# Mutating a minibinder against TrmO

The target was the tRNA (N6-threonylcarbamoyladenosine(37)-N6)-methyltransferase TrmO from Nitrososphaerota.

Target sequence: MFVKIGEVIHGFSDDYVRENSGRIEGYVRVFDEYAEGLEGIEEYSHLFLLSFLDKISEDKRRILKIKPRRLLRLGYSEEQLPEVGVLSSDSPIRPNPIGLTLVKLINREKTLLHVYGLDLFNKTPIIDIKPFRETYTTSEFKVPNWVMEYDRKQNRL

Starting minibinder: SDEDNEKLREKLEELLDGLVIFRIALRMLAKDENPSPEGKKMVAKMEKAVKKAIKAVLEAMEELSNQ

A model of the two together, with the target as the first chain:
């Protein structure tokens, strides 16, 4: 069982977040009982946020294959959507609906972390924070074509 | 009482979240609307005030946690 350590705060609507995913500036408010865990965090420029996507119903957590509907925004038709395993995607529909978000840490005011790069709805529970480090990088990797096409259009838009 | 302190903490959290949301709205207003010089001064004054309010609420919440 995970504990909630904080929340996403920005006040934007869910639709705004969907349309501006990865480009949201806002805050993570860490609860005071975990404040000591933030010591040293300002020395990092980037953080991974681990969230719990609490709007995913129990029925959906049993789904193991999904069609990535985000591709519809890029002009894909329903028939063009590939069917992939949920563990081979970043879909919130999965057995443990954990979100992974990379953000830039702009500054800190006690338990408020001012961040950029959010793709999470307002009030989304945060269950953990891990600093980004060079050990997570690689220059040599391969992804499926549908991932490459999605990432290319996101970067150009 | 412990119940009274918990209710106060909840209210301070709600206030803090509202102040943070207001701070974000001020930044969007300054960036997106390209206000006049007079408007820029008003936004800057409000940003200063909200920063002070956020600091005060954070300090109050910290004091409750130390009880």

All structures and changes in binding described here were computed, not measured.

## Mutant 1

In binder helix 1, p.Glu13Tyr was predicted to impair binding. Glu13 had formed a salt bridge with target Arg29. The tyrosine still lay against Arg29, reached target Phe31 and hydrogen-bonded to target Asp32, which lost its bond to binder Ser65. The new contacts apparently did not repay the loss of the charge pair.

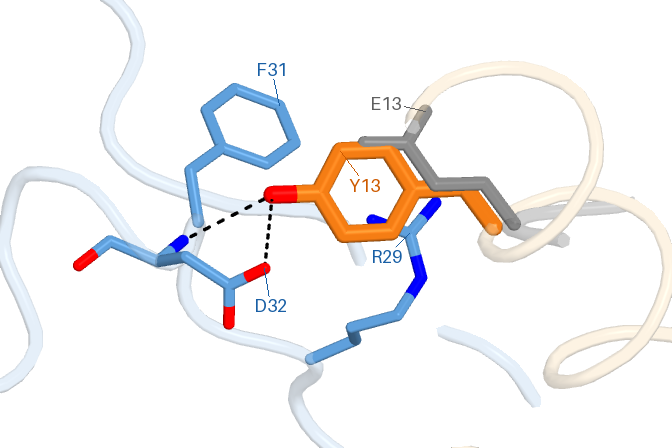
The p.Glu13Tyr site, with the old side chain in gray, the new one in orange, and target Arg29, Phe31 and Asp32 in blue. Throughout, dashed lines are the polar contacts of just the one model drawn; a bond that most other predictions lack is treated as absent in the text.

## Mutant 2

Combining p.Glu13Arg, p.Leu16Glu, p.Ile54Asn and p.Leu58Met gave a mutant that ranked far lower than the starting design, still the incumbent. Glu16 took over the salt bridge to target Arg29 but gave up the leucine's contact with target Leu112, while Arg13 put a positive charge beside Arg29. Met58 lacked the old contact with target Glu109, and binder Arg27 lost its hydrogen bond to target His114. No single mutation could be blamed.

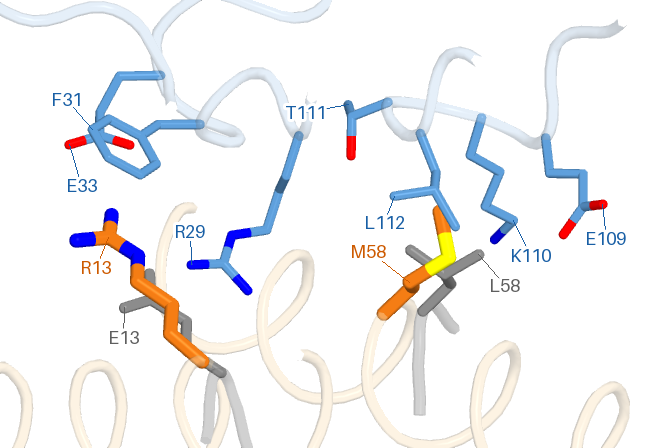
Mutations p.Leu58Met and p.Glu13Arg among target residues including Arg29, Phe31, Lys110 and Leu112.

## Mutant 3

On helix 2, p.Ile54Trp was predicted to destabilize the complex severely. Ile54 had only grazed target Leu112, whereas the indole lay against target Tyr27 and hydrogen-bonded to target Glu109. However, binder Arg27 lost its hydrogen bonds to target Tyr27 and His114, suggesting that the bulky ring disturbed a neighboring arrangement worth more than its own contacts.

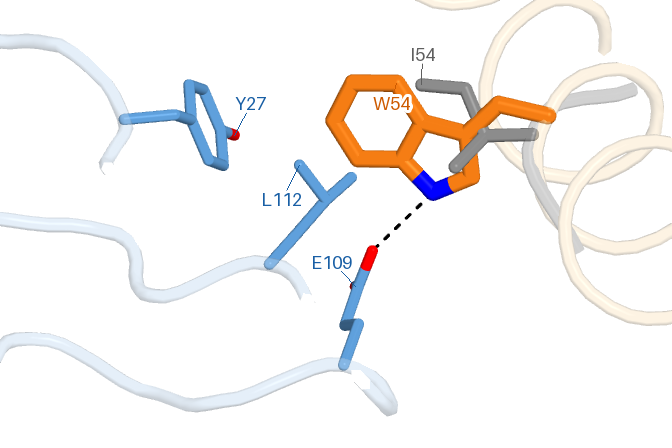
Mutation p.Ile54Trp with target Tyr27, Glu109 and Leu112.

## Mutant 4

The set p.Val20Met, p.Ile21His, p.Arg27Met and p.Leu58Phe ranked far lower than the incumbent. No reliable binding mode emerged, so the new contacts could not be read. Val20, Ile21 and Leu58 had together covered target Ile9, Tyr27 and Leu112. Larger side chains may have crowded that patch, and methionine could not replace the hydrogen bonds of Arg27.

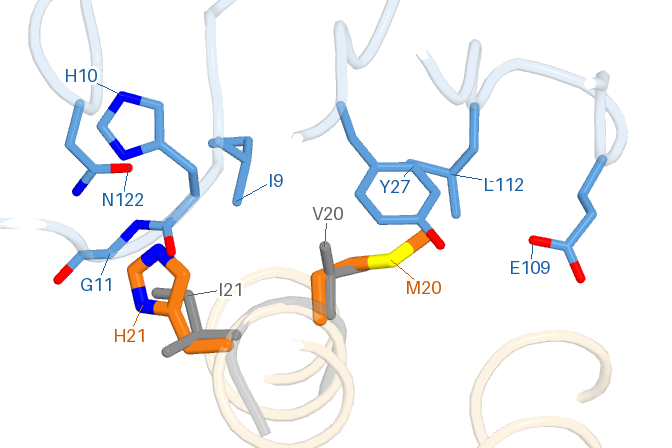
Mutations p.Val20Met and p.Ile21His laid onto the incumbent's pose, near target Ile9, Gly11, Tyr27 and Leu112.

## Mutant 5

With p.Ile54Met, the design was predicted to bind worse. Methionine reached target Tyr27, and binder Lys31 gained a salt bridge to target Glu25, but binder Leu16 left target Arg29. Binder Arg27 settled against Glu25 and again lost its hydrogen bonds to Tyr27 and His114. Even a flexible replacement seemed to upset this corner.

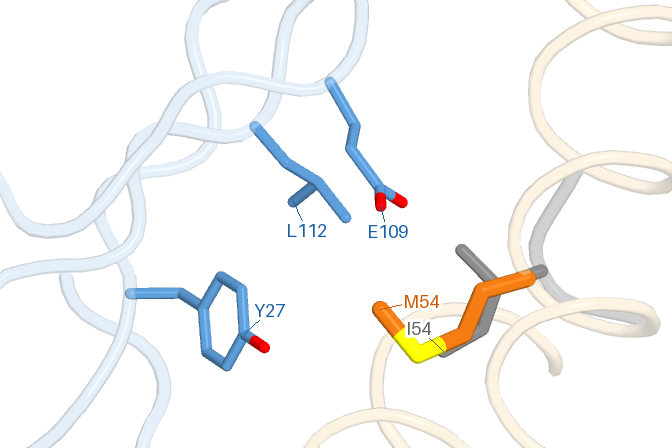
Mutation p.Ile54Met beside target Tyr27, Glu109 and Leu112.

## Mutant 6

Near the end of helix 2, p.Ser65Ile was predicted to be neutral and was not kept. A hydrogen bond to target Asp32 gave way to packing against the same residue, so the serine hydroxyl looked replaceable. Binder Arg27 also lost its bond to target Tyr27, which suggested that this loss alone need not be costly.

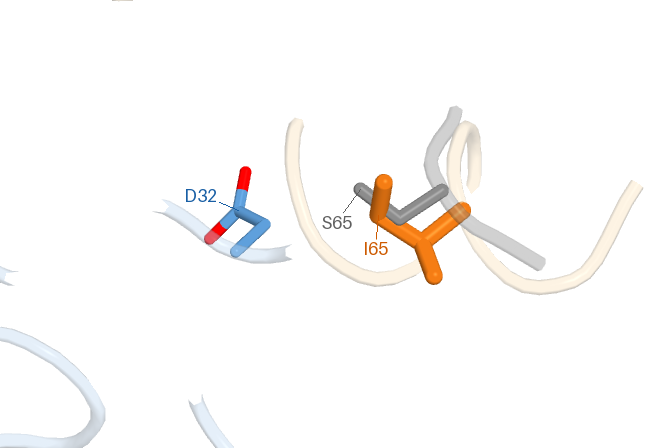
Mutation p.Ser65Ile next to target Asp32.

## Mutant 7

Shortening a helix 2 side chain with p.Ile54Ala was predicted to be deleterious. Alanine made no persistent contact with the target. Binder Lys31 paired with target Glu25, but binder Ile21 left target Ile9, and Arg27 once more lost its bonds to target Tyr27 and His114. Since larger and smaller replacements shared that last effect, Ile54 probably mattered by holding its neighbors in position.

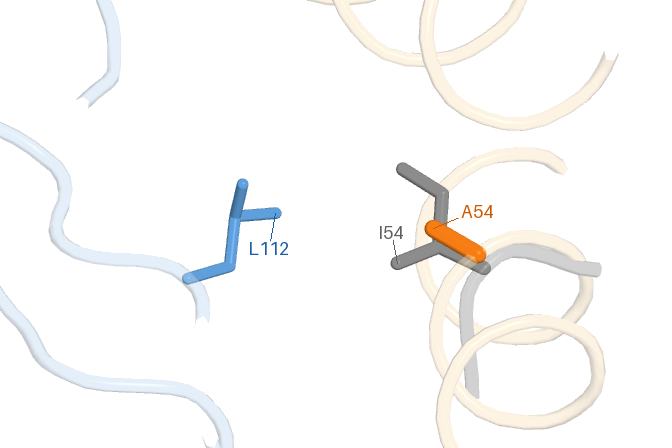
Mutation p.Ile54Ala with target Leu112.

## Mutant 8

Together, p.Asp17Gln, p.Val20Ile, p.Ile24Lys and p.Leu58Glu were predicted to impair binding greatly. The binder could not be placed with confidence. Asp17 had paired with target Arg29 and Lys123, Ile24 had rested on target His10, Phe12 and Tyr27, and Leu58 had touched target Glu109. Lost salt bridges, a charge on the aromatic patch and repulsion between glutamates were all plausible causes.

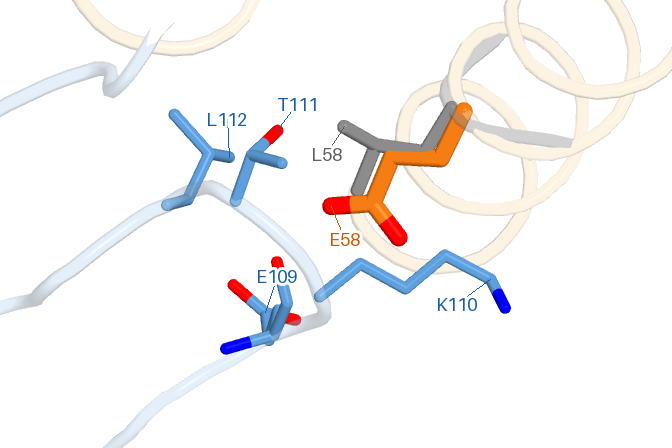
Mutation p.Leu58Glu superimposed on the incumbent's pose, with target Glu109, Lys110, Thr111 and Leu112.

## Mutant 9

The mutation p.Ser65Tyr was predicted to improve binding, and this mutant became the incumbent. In place of the serine's hydrogen bond to target Asp32, the ring spread across Asp32 and Glu33 of that loop. Binder Glu59 also met target Lys110, although binder Ile21 slipped off target Ile9. The broad aromatic face probably helped by covering more of the loop than serine or isoleucine had.

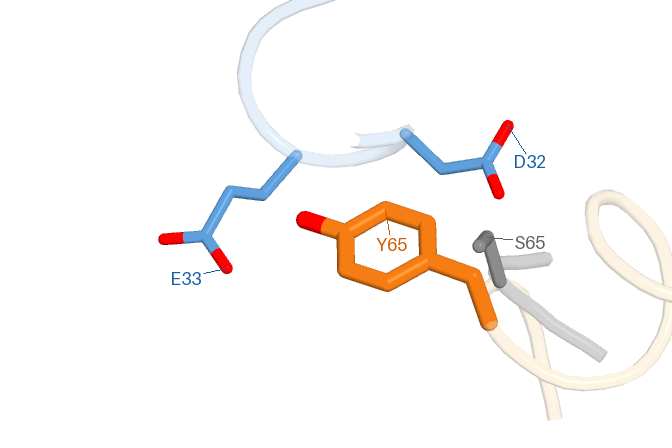
Mutation p.Ser65Tyr alongside target Asp32 and Glu33.

## Mutant 10

Added to the Tyr65 design, p.Val20Ile, p.Pro35Thr, p.Ala44Arg and p.Leu58Gln ranked higher, and all were carried forward. Ile20 kept the valine's contacts with target Ile9, Tyr27 and Leu112 while adding a little hydrophobic bulk. Leu58 had leaned on target Glu109 and Lys110; Gln58 hydrogen-bonded to the Glu109 backbone and lay against Lys110 and Leu112.

Neither Thr35 in the binder's loop nor Arg44 in helix 2 touched the target steadily. Elsewhere, binder Asp17 and Ile21 regained target Ile9, Asp17 paired with target Arg29, and binder Glu59 left Lys110. Snugger packing and the backbone bond were reasonable explanations, but no mutation was tested alone.

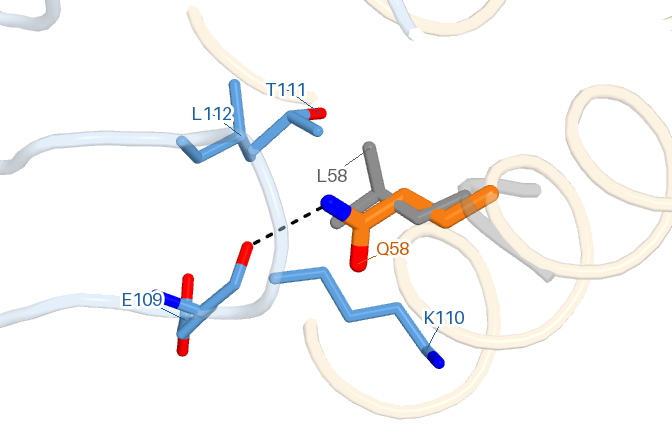
Mutation p.Leu58Gln with target Glu109, Lys110, Thr111 and Leu112.

## Mutant 11

In helix 1, p.Ile21Val ranked about level with the new incumbent, which stayed in place. Valine kept the contact with target Gly11 but no longer reached target Ile9. The extra carbon of isoleucine therefore seemed to contribute little.

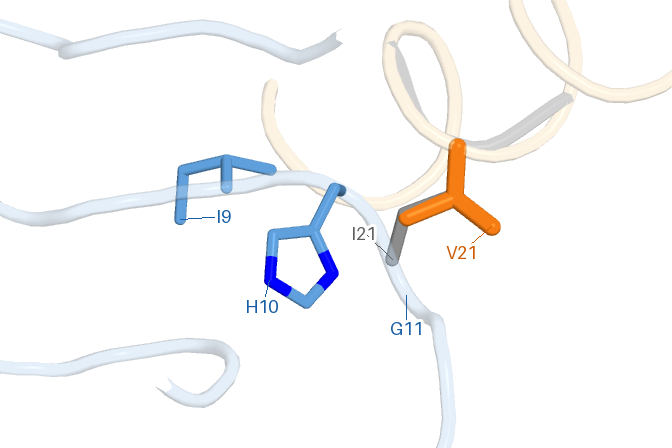
Mutation p.Ile21Val near target Ile9, His10 and Gly11.

## Mutant 12

A mutant carrying p.Asp17His, p.Ile21Gln, p.Arg27Lys and p.Met61Ala was predicted to bind far worse. His17 replaced a close approach of like charges with a hydrogen bond to target Glu7, but forfeited the salt bridges to target Arg29 and Lys123. Gln21 traded target Ile9 for a hydrogen bond to target Asn122. Lys27 only brushed target Tyr27 and His114, and position 61 remained peripheral. The new polar bonds were probably poor substitutes for those of Asp17 and Arg27.

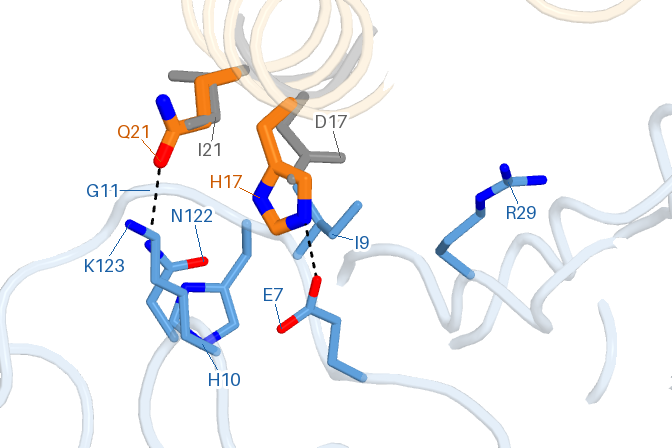
Mutations p.Asp17His and p.Ile21Gln amid target Glu7, Ile9, Arg29, Asn122 and Lys123.

## Mutant 13

The combination of p.Glu13Asp, p.Asp17Glu, p.Gln58Ile and p.Tyr65Gln was predicted to be strongly deleterious. Asp13 still paired with target Arg29 but no longer packed against it, and Glu17 kept target Lys123 while losing Arg29. Ile58 could not hydrogen-bond to the target Glu109 backbone, and Gln65 scarcely reached target Asp32. Binder Arg23 also lost its salt bridge to Glu109. The length of each acidic side chain may have mattered, though the helix 2 changes could equally have been responsible.

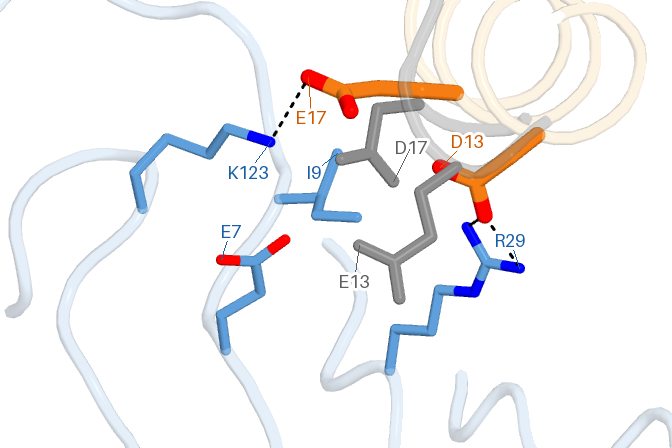
Mutations p.Asp17Glu and p.Glu13Asp with target Glu7, Ile9, Arg29 and Lys123.

## Mutant 14

Introducing p.Glu13Asp, p.Ile24Gln, p.Glu59Gln and p.Glu62Arg was predicted to destabilize the complex greatly. Gln24 hydrogen-bonded to the backbone of target Glu25 but abandoned target His10, Phe12 and Tyr27. Reversing the charge at position 62 removed a salt bridge to target Lys110, while position 59 stayed marginal. Asp13 again lost packing against target Arg29, and binder Arg23 lost its bond to Tyr27. Uncovering the aromatic patch and breaking the charge pair were the likeliest costs.

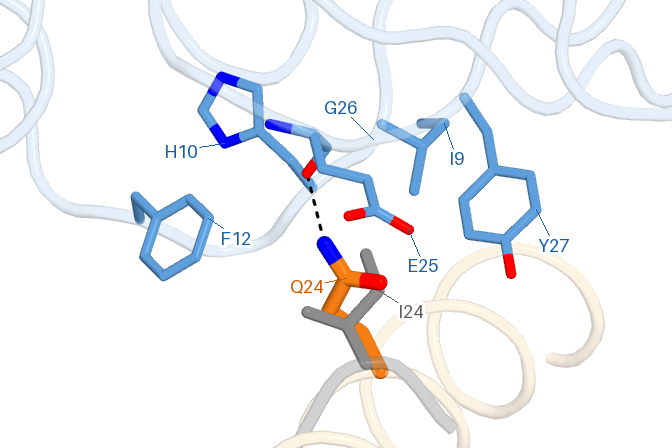
Mutation p.Ile24Gln among target His10, Phe12, Glu25 and Tyr27.

## Mutant 15

With p.Ile21Val, p.Ile24Tyr, p.Lys31Asn and p.Tyr65Asn, the design ranked far lower. It yielded no trustworthy model of the complex. Val21 had been tolerated alone and Lys31 had hardly touched target Glu25, so suspicion fell on the other mutations. Tyr24 may have been too large for the aromatic patch, and Asn65 too small to cover target Asp32 and Glu33.

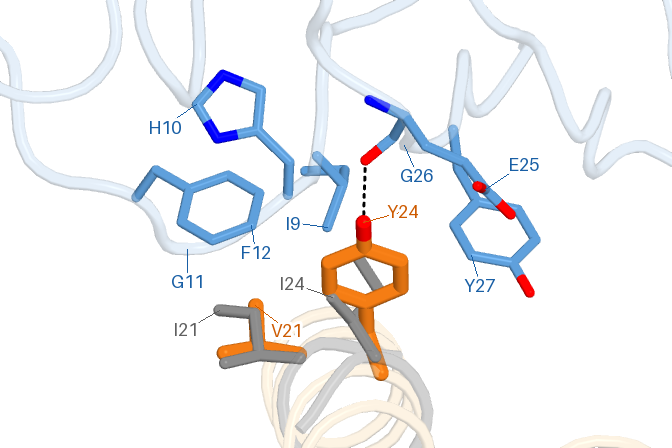
Mutations p.Ile24Tyr and p.Ile21Val placed on the incumbent's pose, beside target Ile9, His10, Gly11, Phe12 and Tyr27.

## Mutant 16

In the middle of helix 1, p.Ile20Phe was predicted to impair binding severely. Ile20 had nestled among target Ile9, Tyr27 and Leu112, and this one mutation left the binder without a dependable placement. A site that accepted valine and isoleucine presumably had no room for a rigid phenyl ring.

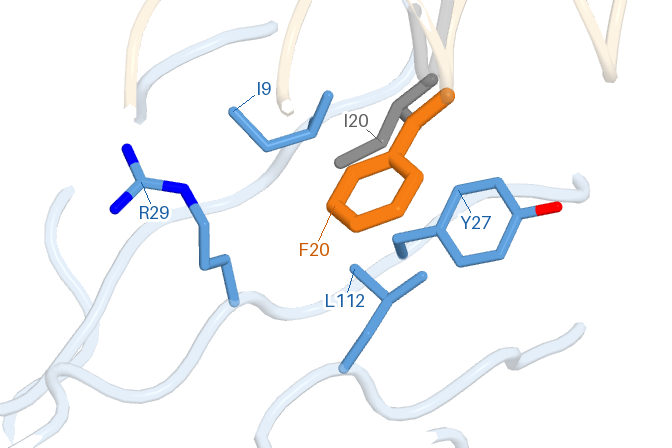
Mutation p.Ile20Phe with target Ile9, Tyr27, Arg29 and Leu112.

## The resulting design

Mutant 10 ranked highest overall. It carried p.Ser65Tyr together with p.Val20Ile, p.Pro35Thr, p.Ala44Arg and p.Leu58Gln, and was predicted to bind better than the starting design, through a confidently modelled interface.

Its sequence: SDEDNEKLREKLEELLDGLIIFRIALRMLAKDENTSPEGKKMVRKMEKAVKKAIKAVQEAMEELYNQ

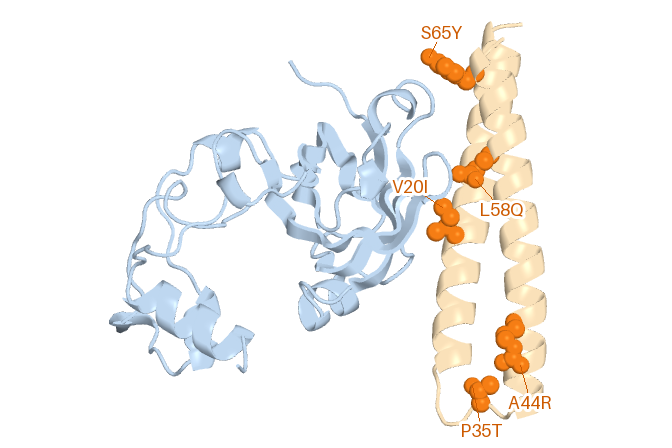
The whole final complex, with the target in pale blue, the binder in pale orange and side chains that differ from the start as orange spheres.

## What this target wants from a binder

The predictions favored a center of branched aliphatic side chains on helix 1: Ile20 against target Ile9, Tyr27 and Leu112, and Ile24 against target His10, Phe12 and Tyr27. Position 21 accepted isoleucine or valine, while Met28, never varied, also covered Phe12.

Around that center, they favored complementary polar groups: binder Glu13 and Asp17 for target Arg29, Asp17 also for target Lys123, and Glu62 for target Lys110. Binder Arg23 engaged target Tyr27 and Glu109, and Arg27 bonded to target Tyr27 and His114, apparently supported by binder Ile54. On helix 2, Tyr65 over target Asp32 and Glu33 was the only predicted gain traced to a single mutation; Gln58, bonded to the target backbone, arrived as part of a group.

The clearest things to avoid were phenylalanine at binder position 20, tyrosine at 13, and replacing Ile54. On the weaker evidence of combined mutations, the predictions also disfavored polar or bulky residues at 24, replacing Arg27, and removing the negative charge at 17 or 62.